The target, a bacterial DNA-binding protein: MTKADLVEEVSGKTGLTRTDVAVVVDIFLEAVKKSLEDGNNIEIRGFGTFKIKQRKARKARNPRTGEEVPVPDRKVPVFKPSNEFKALITKLPLE

The starting design, an 87-residue minibinder: SRLGKGAAAFFALLIAASAGDLKYIRDAMQDLIDLLEQVDSKEARETIKLLKKQYKKVKETGKYSIRVLVKIAARAVKTLKAEHDAQ

Folding the sequences together gives this model.
Amino acid sequence: MTKADLVEEVSGKTGLTRTDVAVVVDIFLEAVKKSLEDGNNIEIRGFGTFKIKQRKARKARNPRTGEEVPVPDRKVPVFKPSNEFKALITKLPLE
Amino acid sequence: SRLGKGAAAFFALLIAASAGDLKYIRDAMQDLIDLLEQVDSKEARETIKLLKKQYKKVKETGKYSIRVLVKIAARAVKTLKAEHDAQ
């Protein structure tokens, strides 16, 4: 399922045009990136929160030389699902 | 930003309305109202009135139309976008 498939589904459920839905989707995705860049979380009630997490420094090996190189501390974007979302997934059968 | 928060509230409303979660429907509408109250425009004031009417209807009756709610929320995002683009 792609962004275009989601836009189609939302358009059908809401009666909004695909163009209008696509505009709001694009605004939202860009806003998530810019908000996190500015140091602000984005909470979507009933779904989850986009936020920043700091990752610890690690060492990796240069695959050509075998030499250890440092990987510094960095920030990564993460998504924390809401309890409602987690509960929905927890109900899925295990494989 | 108000525009980013507005887009998030729009999708929160769509999710809540699809799930029938009346509390989250009201919460998302209140978020849009709060954002629009920071915008000094006729369109913002008109959209707030529509949101408050729907908020009261949901609170008192538990009834709503997804199409109606989402169209008002899209109007709210459009208002926030116009404000954002003017900065």

The site centres on a hydrophobic stretch of target helix carrying V24, V25, I27 and F28. Flanking it are the target's T14 and L16 in one region, and its strand residues I42, I44 and F47, with loop residue R45, in another. The binder lays helix 1 across the middle, with helix 2 near target R45 and helix 4 near target L16.

All structures here are computer models, and the binding effects are predicted from them, not measured. Each variant is compared with its parent, the best design up to that point.

We begin with two swaps, I to M at position 15 and R to L at position 67. In a word, the prediction is worse. In the parent, I15 on helix 1 rests against target F47, while R67 on helix 4 lies along target T14 and hydrogen bonds to the backbone of target G12. A leucine side chain cannot make that bond, but the variant has no reliable modelled placement, and either swap could be responsible.

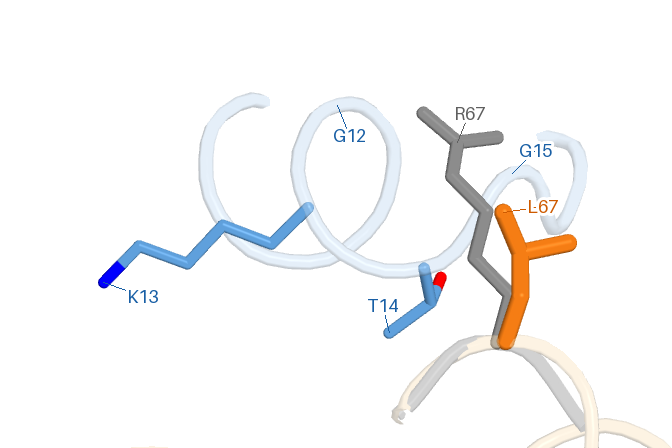
R to L at position 67, overlaid on the parent's pose near target G12 and T14, with the old side chain gray, the new one orange and target residues blue. Throughout, dashed lines are the polar contacts of just the one model drawn; the discussion ignores those that don't recur across predictions.

Next come F to Y at position 11 and D to Q at position 31. Predicted binding strength is lower than the parent's. Binder F11 sits among target V24, V25 and F28, and binder D31 forms a salt bridge with target R45. Burying a hydroxyl or removing the charge could each be costly, though the variant's position is too uncertain to check.

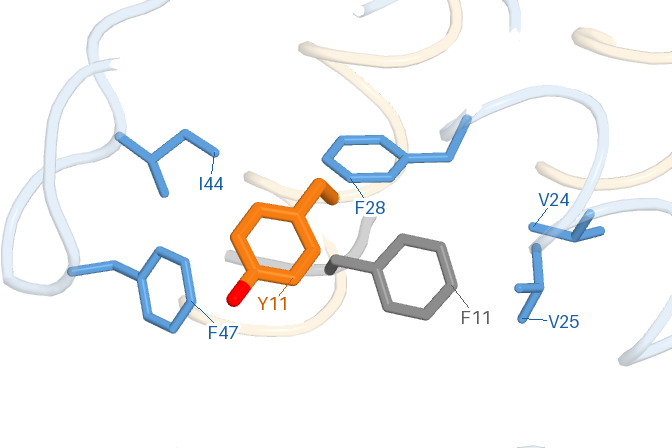
F to Y at position 11, among target V24, V25, F28, I44 and F47.

After G to D at position 4, computed affinity is reduced. This helix 1 glycine just grazes target A31. The variant does not dock convincingly, so we can only infer that a larger, charged side chain is awkward beside that nonpolar surface.

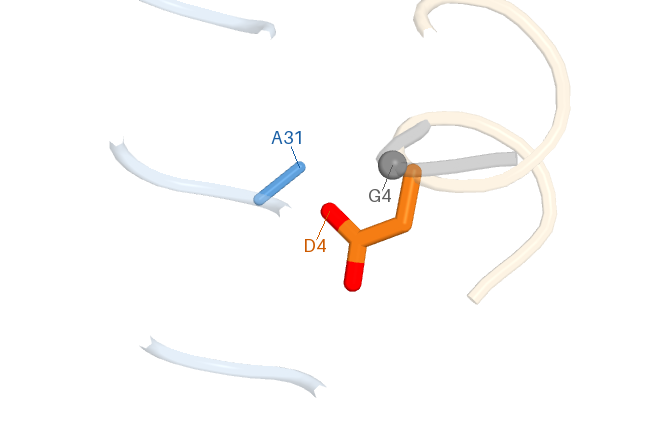
G to D at position 4, beside target A31.

With R to K at position 2, the parent's predicted affinity is retained. Neither of these positive side chains keeps up a contact with the target from the start of helix 1. The starting design is still the parent.

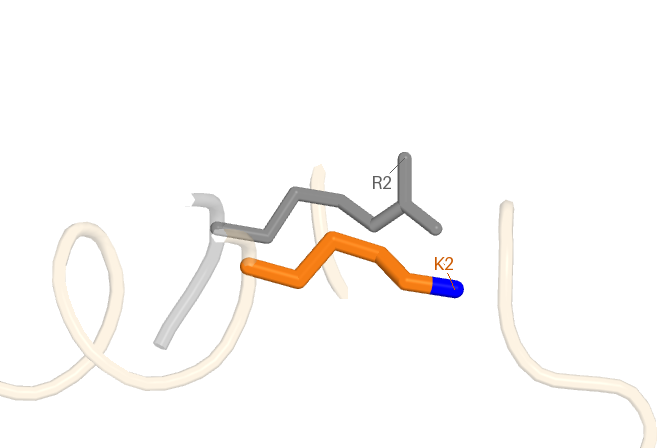
R to K at position 2, with no target residue near enough to draw.

Swapping A to I at position 8 is predicted to strengthen binding greatly. Alanine on helix 1 reaches only target F28, whereas isoleucine touches both F28 and the target's strand residue I42. The larger hydrophobic side chain probably fills space between the target's helix and strand. Binder K81 loses its contact with target I27, but this variant becomes the parent.

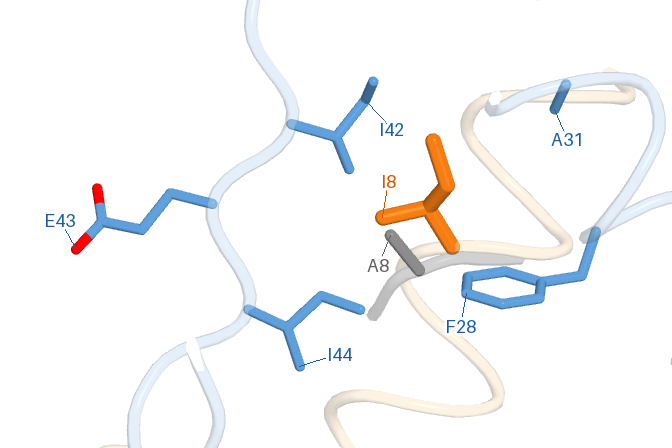
A to I at position 8, with target F28, A31 and I42 to I44.

For V to A at position 70, the one-word prediction is better. Both residues meet target T14 and L16 from helix 4, while binder L14 shifts from target V10 to T14. The helices may settle a little differently, though the contacts offer no clear reason for the gain. A70 is carried forward.

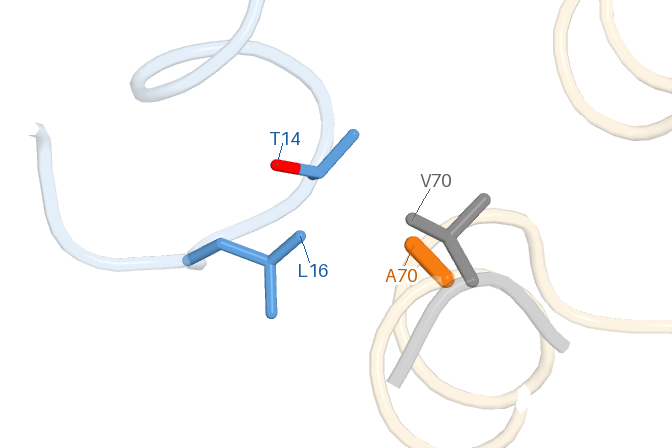
V to A at position 70, against target T14 and L16.

Another variant pairs I to H at position 8 with I to L at position 15. Its modelled binding seems level with the parent's. H8 keeps target F28 and trades the I42 contact for a hydrogen bond to the backbone of target E43. L15 only skims target I44, R45 and F47, where I15 sat firmly on F47, and binder Y24 gains a bond to the backbone of target R45. New hydrogen bonds may offset lost packing. Neither swap is kept.

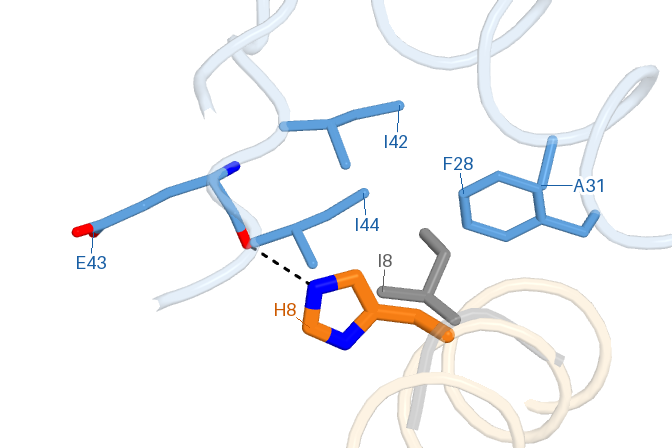
I to H at position 8, near target F28, I42 and E43.

After L to P at position 3 and A to D at position 7, expected affinity is sharply reduced. In the parent, both positions touch target I27, and A7 also meets target F28. No dependable pose emerges for the variant. Proline may disturb helix 1, and aspartate would push a charge into a hydrophobic patch, but their effects cannot be separated.

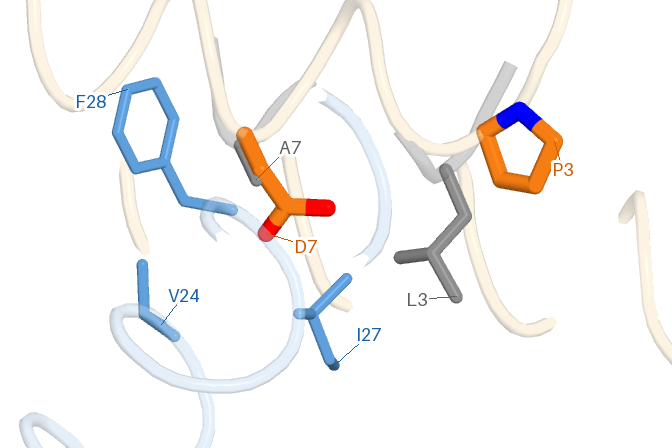
L to P at position 3 and A to D at position 7, facing target V24, I27 and F28.

Combining G to L at position 4 with I to T at position 15 leaves predicted affinity greatly diminished. L4 now presses on target A31, while T15 lets go of target F47. Elsewhere, binder A7 loses target I27, I8 loses target I42, and R67 loses its backbone bond, although K81 regains target I27. Bulk at position 4 may displace helix 1, or the smaller, polar threonine may loosen its other end.

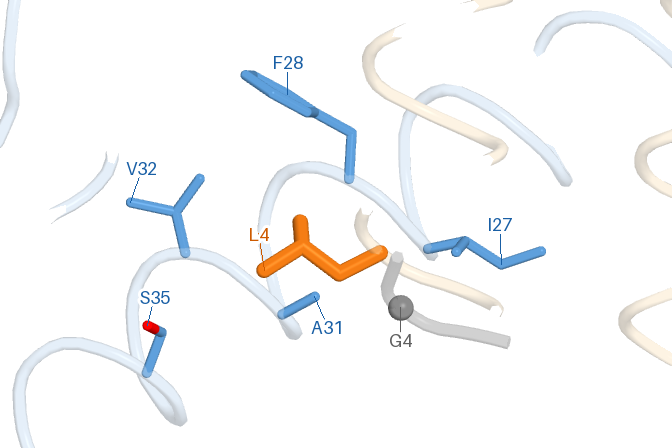
G to L at position 4, near target I27, F28, A31, V32 and S35.

Together, A to L at position 70 and A to L at position 74 are predicted to strengthen binding. L70 keeps target T14 but gives up L16, while L74 holds target L16 and extends to D20. Binder L14 returns from target T14 to V10, and binder V77 eases off target V24. The longer reach at 74 is a plausible source of the gain, though it is not tested alone. Both leucines enter the parent.

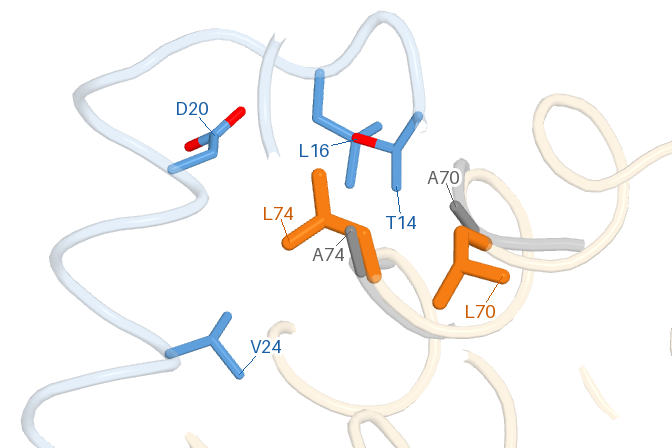
A to L at positions 70 and 74, along target T14, L16, D20 and V24.

Summed up in a word, the prediction for A to E at position 12 is neutral. Alanine on helix 1 brushes target I44, and glutamate lightly brushes target E43 and R45 too, without forming a salt bridge. Binder Y24 gains a backbone bond to target R45, while packing against target I42, G46 and F47 slips. It is unclear why those losses cost so little. The parent keeps A12.

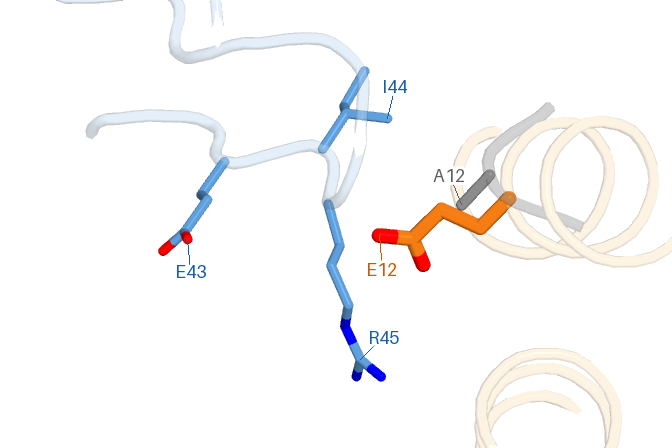
A to E at position 12, beside target E43, I44 and R45.

With L to Y at position 70, computed binding looks far weaker than the parent's. Tyrosine still touches target T14, but over on helix 2, binder Y24 loses its contact with target G46 and its hydrogen bond to target E84. Perhaps the bulky ring tilts the binder, although these modest changes do not fully explain so large a drop.

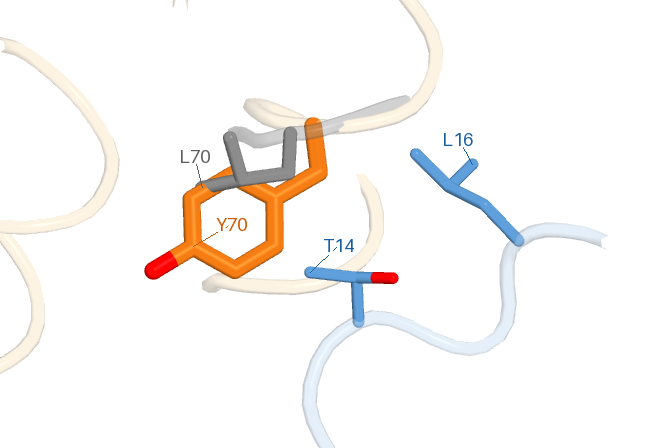
L to Y at position 70, against target T14 and L16.

Predicted affinity after R to K at position 67 is unchanged. Lysine preserves the packing against target T14 but lacks arginine's hydrogen bond to the backbone of target G12. That bond therefore seems dispensable, at least while a long, positive side chain remains. R67 stays.

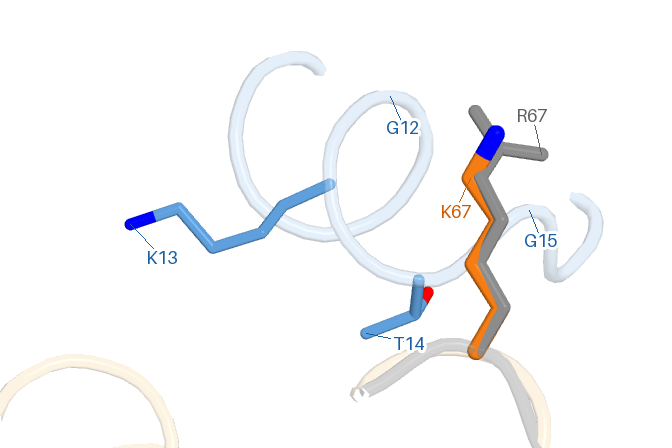
R to K at position 67, near target G12, K13, T14 and G15.

Y to R at position 24 likewise retains the parent's modelled affinity. Tyrosine lies against target R45 and G46 and hydrogen bonds to target E84. Arginine makes a salt bridge with E84 and still touches R45, bringing two positive charges close together. The attraction and repulsion may roughly cancel, and the swap is not adopted.

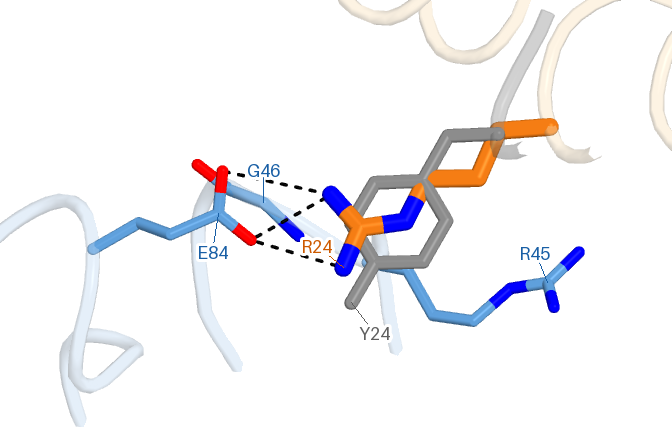
Y to R at position 24, with target R45, G46 and E84.

R to K at position 2, now alongside Y to D at position 24, is predicted to leave binding about the same. K2 again has no lasting contact. D24 replaces tyrosine's contacts with a salt bridge to target R45, but binder D27 loses its own bridge to that residue. One acid apparently just stands in for another, and the parent is unchanged.

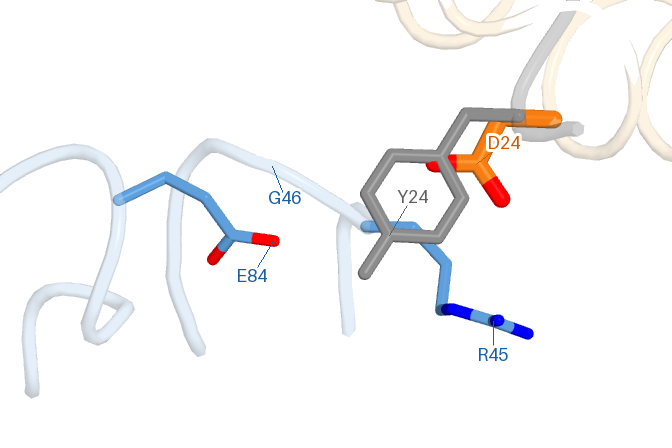
Y to D at position 24, with target R45, G46 and E84.

The computed verdict on L to T at position 70 is neutral. Threonine touches target T14 just as leucine does, suggesting that this spot does not need a large hydrophobic side chain. Leucine remains in the parent.

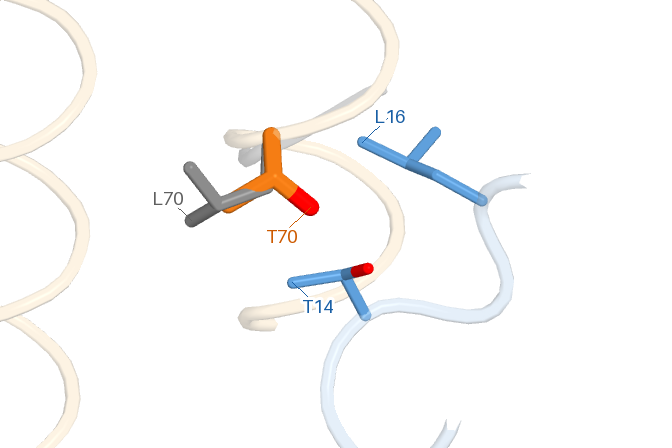
L to T at position 70, near target T14 and L16.

For S to E at position 18 plus L to A at position 70, predicted binding is on a par with the parent's. On helix 1, a hydrogen bond to target K13 becomes a salt bridge. A70 reaches target T14 and L16, binder L14 moves from target V10 to T14, and binder Y24 loses its bond to target E84. The result fits the idea that L74 matters more than L70, though E18 could mask a loss. Neither swap is kept.

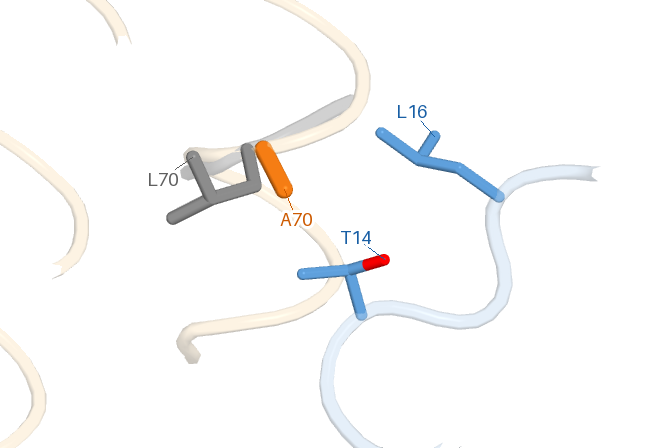
L to A at position 70, against target T14 and L16.

After L to F at position 74 and V to E at position 77, modelled affinity is reduced. F74 adds target V24 to its L16 and D20 contacts, and E77, like valine, only grazes target V24 and I27. Contacts appear elsewhere with target K13, G15 and the R45 backbone, but binder I15 loses target F47, and Y24 loses target G46 and E84. The ring may shift the binder, or the new charge may sit poorly beside nonpolar residues.

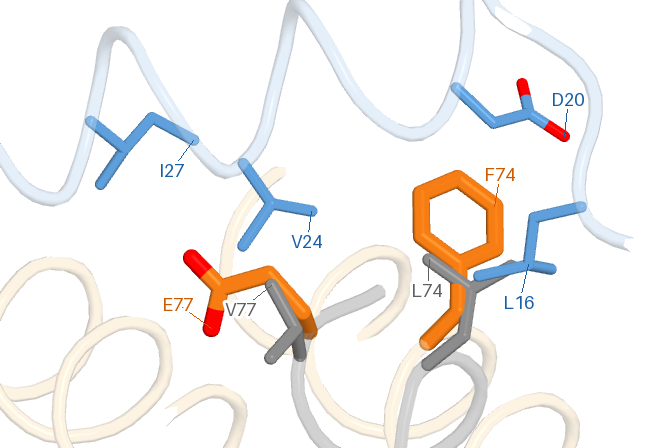
L to F at position 74 and V to E at position 77, near target L16, D20, V24 and I27.

With A to G at position 12, expected affinity holds at the parent's level. Both residues make only glancing contact with target I44, so alanine's methyl group probably adds little to the interface. The swap is not carried forward.

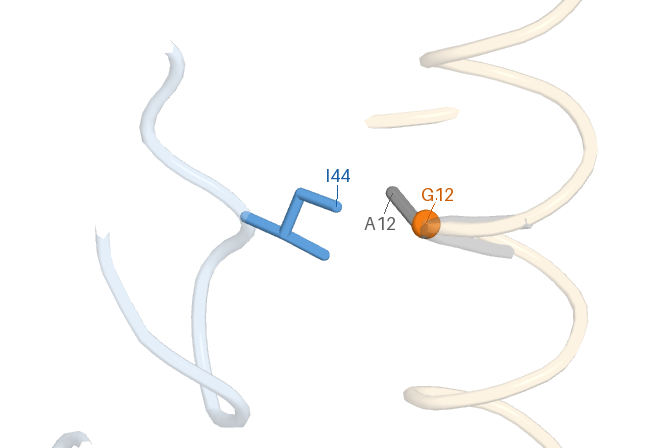
A to G at position 12, beside target I44.

The best design overall differs from the start by A to I at position 8, V to L at position 70 and A to L at position 74. It is predicted to bind far better than the starting design, and its interface is modelled with confidence.

Its sequence: SRLGKGAIAFFALLIAASAGDLKYIRDAMQDLIDLLEQVDSKEARETIKLLKKQYKKVKETGKYSIRVLLKIALRAVKTLKAEHDAQ

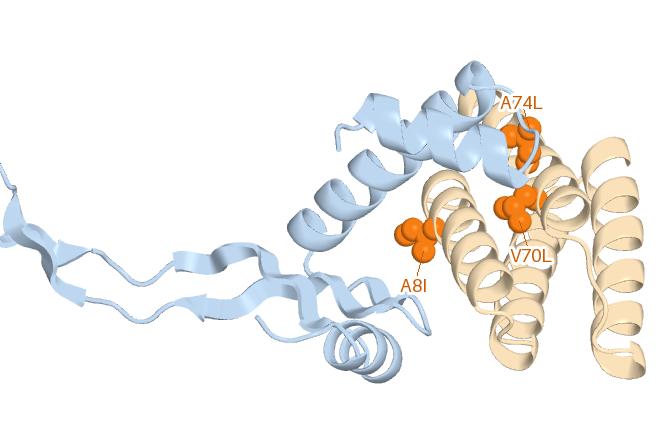
The final complex, with the target pale blue, the binder pale orange and the side chains that differ from the start as orange spheres.

The predictions favor a hydrophobic face on helix 1. Binder L3, A7, F10 and F11 cover the target helix from V24 to F28, with L14 on target V10 and I15 on target F47. The clearest gain comes from a side chain at position 8 long enough to reach the target's strand. Isoleucine does this, and histidine holds level in a paired swap.

On helix 4, they favor leucine at 74 against target L16 and D20, with a small or medium residue at 70 and arginine or lysine at 67 beside target T14. The polar rim includes binder S18 with target K13, D27 with target R45, and K78 with target D20. The rim positions that were varied, 12, 18 and 24, accept changes without a predicted gain.

The clearest thing to avoid is tyrosine at 70, followed by aspartate at 4, where glycine looks safest. The paired swaps also argue, less specifically, against proline in helix 1 and against polar or charged side chains at 7, 11, 15 and 77, which face the target's hydrophobic surface.